# Mutating a minibinder against ribosome-binding factor A

The target was bacterial ribosome-binding factor A.

Target sequence: MAARPMHANPDLAGIWEKPRRRPARVADTIKTEIALLLLRKIKDPRLTQVTITNVSVTDDLAMARVFYSVYEDAAAEEAGQGLLKATGFIRSHLAHVLSMRHVPKLLFLYDESLRRQADMERLFHEIEQEDGSKTD

Starting minibinder: QLSKNIIGKANLEDFKTPEEVIRFQEEAVRQLFEVLPDNPNAMREIRVLEKAVRISKRLARRGNRRLFTRLAKAWFKFLRGVRRQYFPNQ

The two are predicted to dock like this:
């Protein structure tokens, strides 16, 4: 599995030099710590299949958007309810780990990226059939 | 200049020609590539947007306005999903 592109596409080289900010460091920590809590401390059965896929933090550090996935889309709402119920416990833990006076508010969002990507690939296929085009 | 600002919520109807749509799409993808996190899923989002632009160019060359419009609508919907996921809600 490729960890990072090296010279695969020179047109993309400038993108890898994007500025890094304190919100990104906080986001990485939040992602790691929530994953650890789900693995070791939180026993809610609604959360056993939850994976934290991405965290983004606002520039003022007031809010963290925490994206999660589950194996089957049908379980997404139930997992969201479990995460919402666990929010206070999670924020208390984060206050300790981050040494922050004001821990970001957590907003848990279902990661829809795989579904939207699949929908687009399906549309590409349908267009290929209607246009009579080959894959290229 | 605008590393996290994808040009507004432009509607497909704001453009008069397929070429204008495609030019907007290419710029939006370029800007998005500059700001998305460095991970495989984010790169896949970009690849899907780029593939759609390639197909849109082919449809425009062939004069297939119905399929071009259908794909363009889906492209803008996809972009809105990416914006919601990766950028703070305002």
């Amino acid at each position: 599995m490729a960890a990072r592109p090296m010279h695969a596409n020179p047109d993309l080289a400038g993108i890898w030099e994007k500025p890094r900010r304190r919100p990104a460091r906080v986001a990485d920590t939040i992602k790691t710590e929530i994953a650890l809590l789900l693995l070791r401390k939180i026993k809610d059965p609604r959360l056993t299949q939850v994976t934290i896929t991405n965290v983004s933090v606002t520039d003022d550090l007031a809010m963290a958007r925490v994206f999660y996935s589950v194996y089957e889309d049908a379980a997404a709402e139930e997992a969201g309810q479990g995460l919402l119920k666990a929010t206070g416990f999670i924020r208390s833990h984060l206050a300790h780990v981050l040494s922050m006076r004001h821990v970001p508010k957590l907003l848990f969002l279902y990661d829809e990226s795989l579904r939207r990507q699949a929908d687009m690939e399906r549309l590409f296929h349908e267009i290929e059939q209607e246009d009579g085009s080959k894959t290229d | 200049q605008l590393s996290k600002n994808i040009i507004g919520k432009a509607n497909l109807e704001d453009f008069k020609t397929p070429e204008e749509v495609i030019r907007f799409q290419e710029e939006a993808v370029r800007q998005l590539f500059e700001v998305l996190p460095d991970n495989p899923n984010a790169m896949r989002e970009i690849r899907v947007l780029e593939k759609a632009v390639r197909i849109s160019k082919r449809l425009a060359r062939r004069g297939n306005r119905r399929l071009f419009t259908r794909l363009a609508k889906a492209w803008f919907k996809f972009l809105r999903g990416v914006r919601r996921q990766y950028f703070p809600n305002q």

Every structure and binding effect described here was predicted by computer, not measured.

## Round 1

The mutations p.Lys4Phe, p.Val29Ile and p.Val82Phe left predicted affinity about level. Binder positions 4 and 29 made no lasting target contact before or after, and Phe82, despite its bulk, only grazed target Arg116, as valine had. The pose shifted, costing hydrogen bonds to target Ser113 and Gln117. The starting design remained the parent sequence.

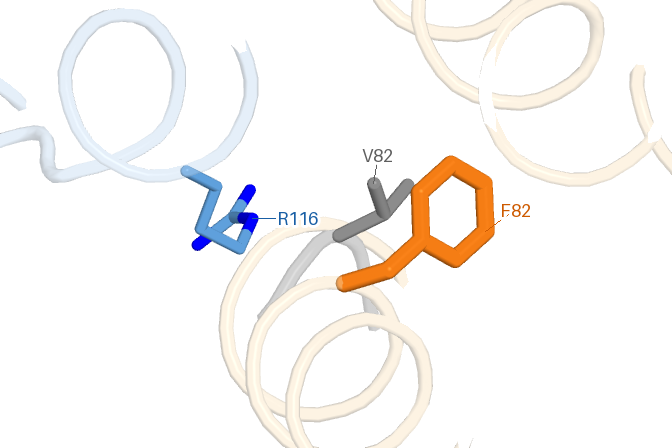
The p.Val82Phe mutation near target Arg116, with the old side chain gray, the new one orange and target residues blue. Dashes in these pictures mark polar contacts in a single prediction; the text counts only contacts that most of the models share.

## Round 2

In the binder's third helix, p.Gly81Leu had no clear effect on predicted binding. Leucine rested against target Arg116, which glycine had only brushed, but packing beside a flexible, charged side chain may be worth little. Glycine stayed.

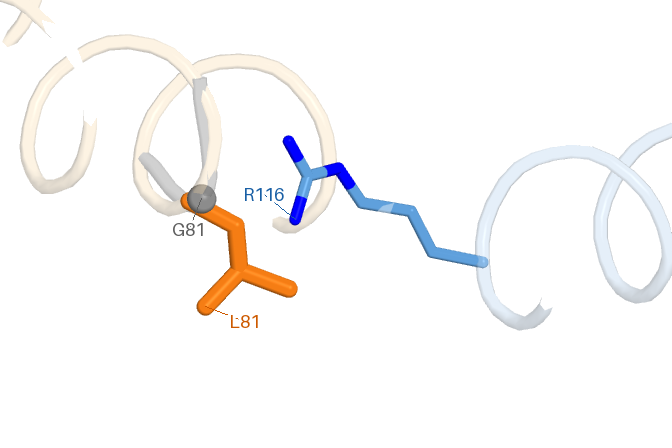
The p.Gly81Leu mutation with target Arg116, the old binder overlaid on the new pose.

## Round 3

Together, p.Gln31Arg, p.Gln85Lys and p.Pro88Glu were predicted to stabilize the complex. In a shifted pose, Arg31 on the binder's first helix reached target Trp16, where glutamine had made no steady contact.

On the third helix, Gln85 had hydrogen-bonded to target Asp111 and Arg116. Lys85 instead formed a salt bridge with Asp111, kept the packing on target Phe67, and added packing and a backbone hydrogen bond with target Asn54. Binder Glu88 made a backbone hydrogen bond with target Arg65, which proline had hardly reached. This round could not apportion the credit, and all three mutations entered the parent sequence.

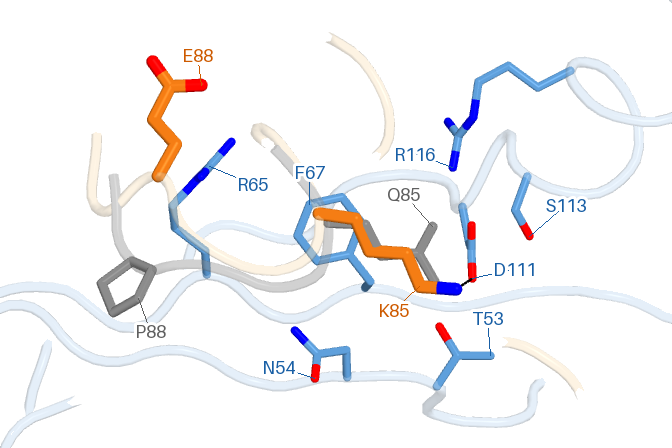
The p.Gln85Lys and p.Pro88Glu mutations with target Asn54, Arg65, Phe67 and Asp111, the old binder overlaid on the new pose.

## Round 4

Predicted affinity hardly moved with p.Val29Leu and p.Leu71Met, and neither was kept. Binder position 29 still lay outside the interface. Met71 retained leucine's contacts with target Leu123, Phe124 and Ile127 and also reached Met120, suggesting that either nonpolar side chain suited this hydrophobic face.

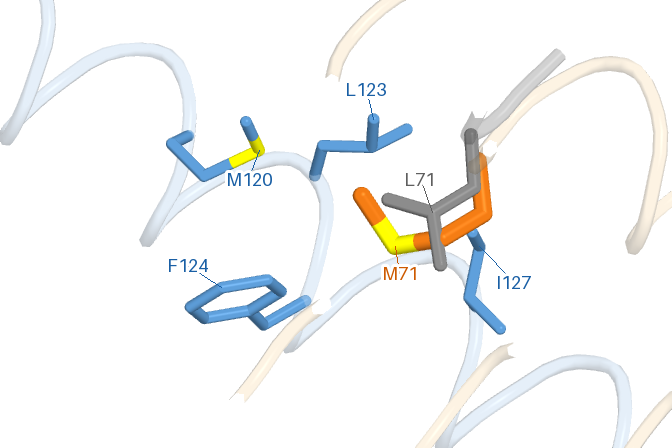
The p.Leu71Met mutation beside target Met120, Leu123, Phe124 and Ile127.

## Round 5

With p.Arg30Phe, the design was about as likely to bind, by the model. Arginine on the binder's first helix had no steady partner, and phenylalanine merely skimmed target Arg4, probably burying little surface. The parent sequence stood.

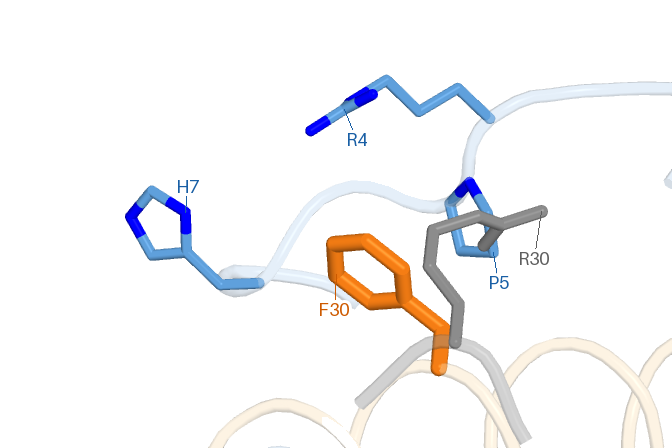
The p.Arg30Phe mutation near target Arg4, Pro5 and His7.

## Round 6

The combination of p.Arg31Tyr, p.Arg62His and p.Phe78Ala was predicted to be roughly neutral and was dropped. As the pose shifted, binder Tyr31 packed against target Ala13 as well as Trp16 and hydrogen-bonded to the Trp16 backbone. His62 replaced a salt bridge to target Asp131 with a hydrogen bond, while Ala78 gave up phenylalanine's packing on target Arg116, Gln117 and Met120. Gains may have offset losses, or these contacts may have mattered little.

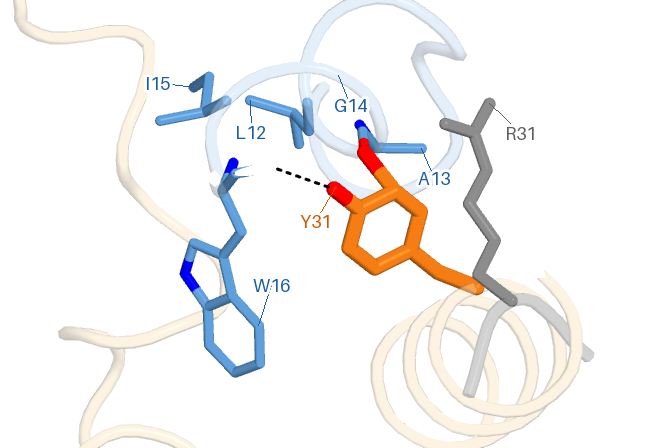
The p.Arg31Tyr mutation beside target Leu12, Ala13 and Trp16.

## Round 7

The reversion p.Lys85Gln was predicted to diminish binding. Glutamine hydrogen-bonded to target Asp111 and Arg116 but lost lysine's salt bridge to Asp111 and its contacts with target Asn54 and Phe67. The pose moved, and binder Ile7 and Arg31 released target Ile15 and Trp16.

This single change supported a real role for Lys85 in round 3, probably because lysine offered both a positive charge for the aspartate and a long aliphatic stem for packing. Lysine stayed.

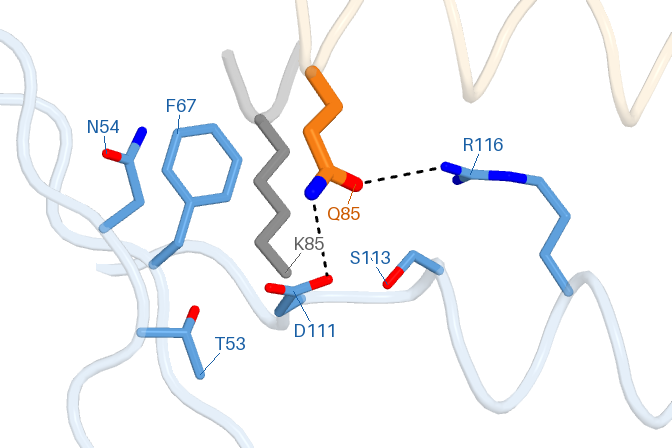
The p.Lys85Gln mutation among target Asn54, Phe67, Asp111 and Arg116.

## Round 8

Introducing p.Glu27Lys and p.Arg66Lys scarcely altered predicted affinity, so the parent sequence was retained. Binder position 27 only brushed target Trp16 with either charge. Lys66 lost arginine's salt bridge to target Glu130, but binder Arg70 picked up that partner, perhaps compensating.

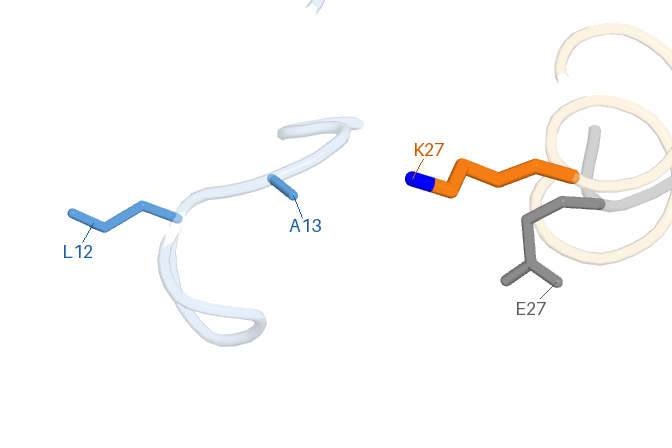
The p.Glu27Lys mutation near target Leu12 and Ala13.

## Round 9

The mutations p.Arg31His, p.Arg62His and p.Phe87Ile were predicted neither to boost nor to diminish binding appreciably. Binder His31 lay against target Trp16 as arginine had, and His62 again exchanged the salt bridge to target Asp131 for a hydrogen bond. Ile87, like phenylalanine, made only glancing contact around target Ile15 and Glu17. None was carried forward.

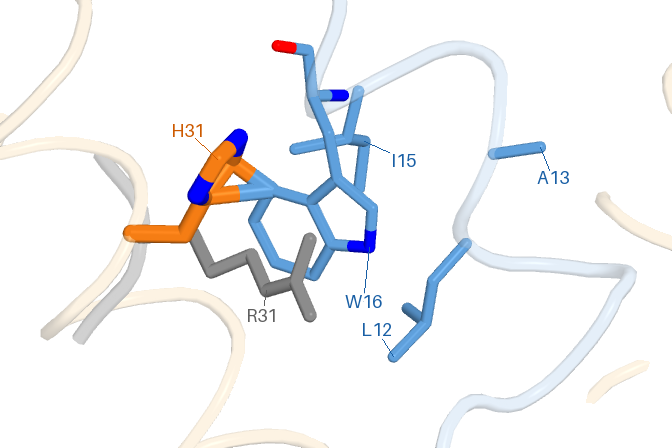
The p.Arg31His mutation beside target Leu12, Ile15 and Trp16.

## Round 10

Predicted stability of the complex stayed much the same with p.Leu32Ala and p.Leu67Glu, which were discarded. The smaller Ala32 still packed against target Trp16. Binder Glu67 kept leucine's contact with target Ile127 but put a negative charge near target Glu130. The pose shifted, and new contacts, including a salt bridge from binder Arg70 to Glu130, may have cushioned the repulsion.

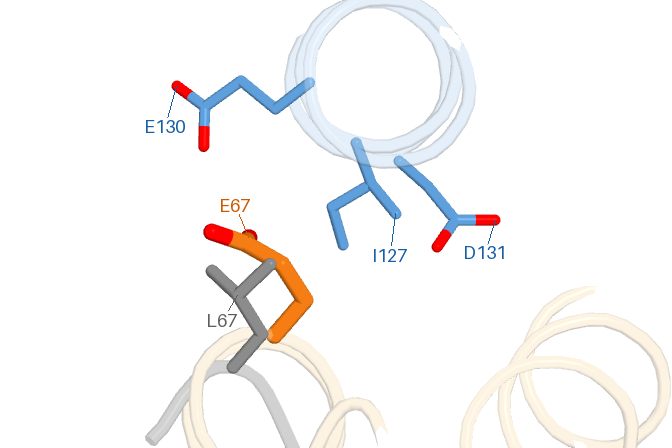
The p.Leu67Glu mutation near target Ile127, Glu130 and Asp131.

## Round 11

On its own, p.Ile7Val left predicted binding essentially unchanged. Shortening this binder loop residue removed its packing on target Ile15, so that contact appeared dispensable. Isoleucine remained.

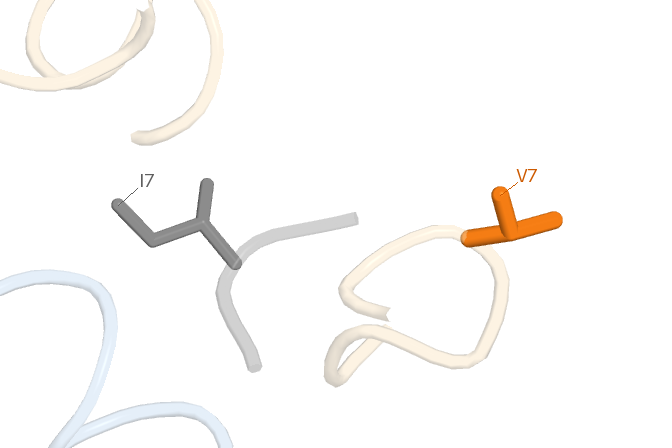
The p.Ile7Val mutation, with the old binder overlaid on the new pose and no target residue close enough to draw.

## Round 12

Predicted affinity fell with p.Ser3Thr, p.Ile7Val and p.Glu45Arg, and the set was rejected. Binder position 3 made no steady contact either way, and Val7 again lost target Ile15, which had been tolerated alone.

The likeliest cause, though not isolated, was therefore Arg45 on the second helix. It gained a hydrogen bond to target Gln117 but replaced glutamate's salt bridge to target Arg116 with a like charge. In the shifted pose, binder Ala74 and Lys85 also lost their packing on target Met120 and Phe67, respectively.

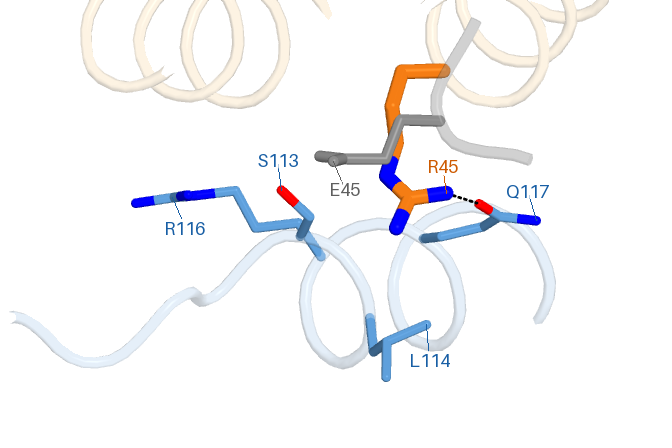
The p.Glu45Arg mutation near target Ser113, Arg116 and Gln117.

## Round 13

The pair p.Ser3Asp and p.Arg62Lys made binding no more or less likely, by the model, although the pose shifted. Binder position 3 remained unengaged. Lys62 preserved the positive charge and the salt bridge to target Asp131, and its added hydrogen bond to target Ser133 brought no evident benefit. Neither mutation was adopted.

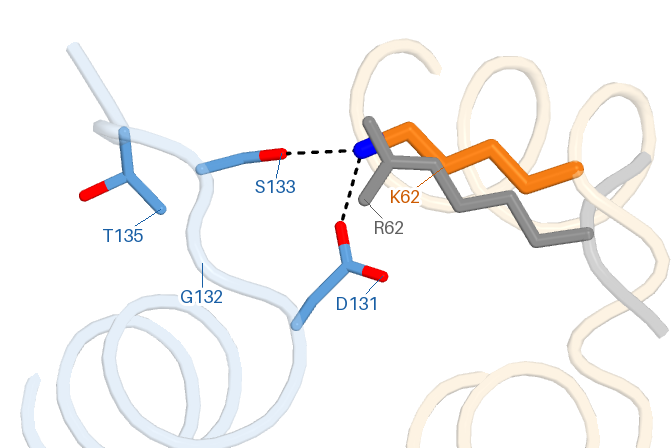
The p.Arg62Lys mutation beside target Asp131 and Ser133.

## Round 14

With p.Arg31Met, predicted affinity held about steady. Methionine lost arginine's contact with target Trp16, suggesting that binder position 31 was not essential to the gain in round 3. Arginine stayed in the parent sequence.

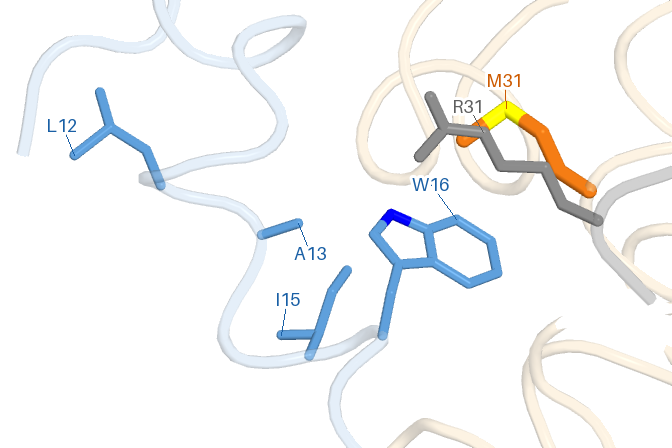
The p.Arg31Met mutation near target Leu12, Ile15 and Trp16.

## Round 15

The mutations p.Asp14Tyr and p.Val35Asp were predicted to boost binding. In a binder loop, Tyr14 packed against target His7, where aspartate had found no partner. On the first helix, Asp35 replaced valine's packing on target Trp16 with a hydrogen bond, plausibly accepted from the indole NH. Either could have driven the improvement, and both joined the parent sequence.

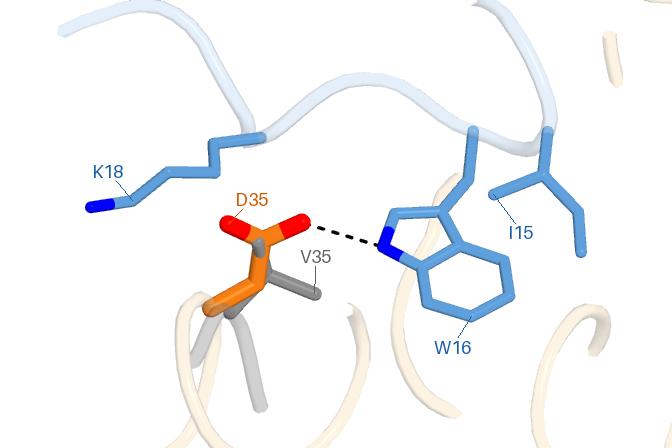
The p.Val35Asp mutation beside target Ile15, Trp16 and Lys18.

## Round 16

Predicted affinity rose with p.Glu88Pro, which restored the starting residue and was kept. Binder Glu88 had by now only brushed target Ser56, whereas proline packed along target Ser56, Val57 and Thr58. Binder Phe24 also gained contact with target Pro10. The rigid ring may have steadied the binder's tail against the target strand. Since proline had lacked this packing in the starting design, its fit probably depended on the intervening mutations.

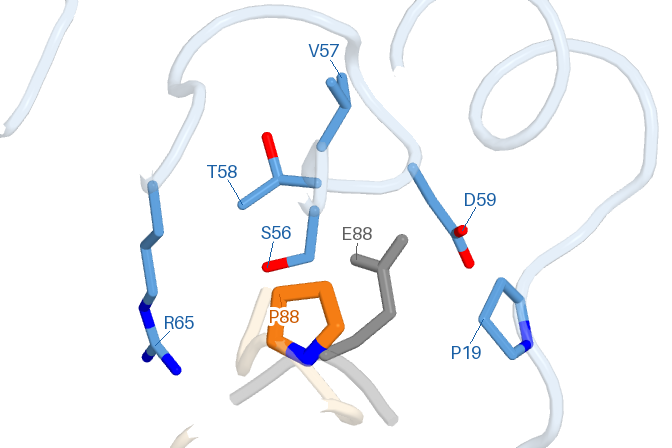
The p.Glu88Pro mutation beside target Ser56, Val57 and Thr58.

## The resulting design and the target's preferences

Round 16 gave the best design, which carried p.Asp14Tyr, p.Gln31Arg, p.Val35Asp and p.Gln85Lys. It was far more likely to bind, by the model, than the starting design, and its interface was predicted with confidence.

Final sequence: QLSKNIIGKANLEYFKTPEEVIRFQEEAVRRLFEDLPDNPNAMREIRVLEKAVRISKRLARRGNRRLFTRLAKAWFKFLRGVRRKYFPNQ

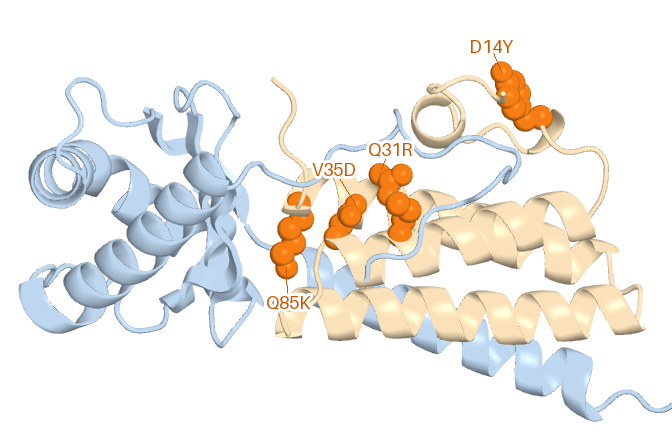
The final complex, with the target pale blue, the binder pale orange and side chains differing from the start as orange spheres.

The predictions favored a nonpolar surface against target Met120, Leu123, Phe124 and Ile127, supplied by binder Val48, Ala52, Ile55, Leu59, Leu67, Leu71, Ala74 and Phe78, most of which were never varied. Basic binder residues at 51, 58, 62, 66 and 70 met the acidic residues of the same target helix, with some tolerance for substitution at 62 and 66.

The clearest preferences were lysine at binder position 85, facing target Asp111, and, in the final background, proline at 88 against target Ser56 to Thr58. An acidic residue at 45, opposite target Arg116, also appeared favored. Near the target's N-terminus, an aromatic residue at binder position 14 and a hydrogen-bond acceptor at 35 helped as a pair, although the Tyr14 contact with target His7 was not evident in the final model. Binder position 31 accepted varied side chains.

The predictions argued against removing the charge at binder position 85 and, less certainly, against reversing it at 45. Extra hydrophobic bulk at peripheral binder positions such as 30, 81 and 82 brought no predicted gain.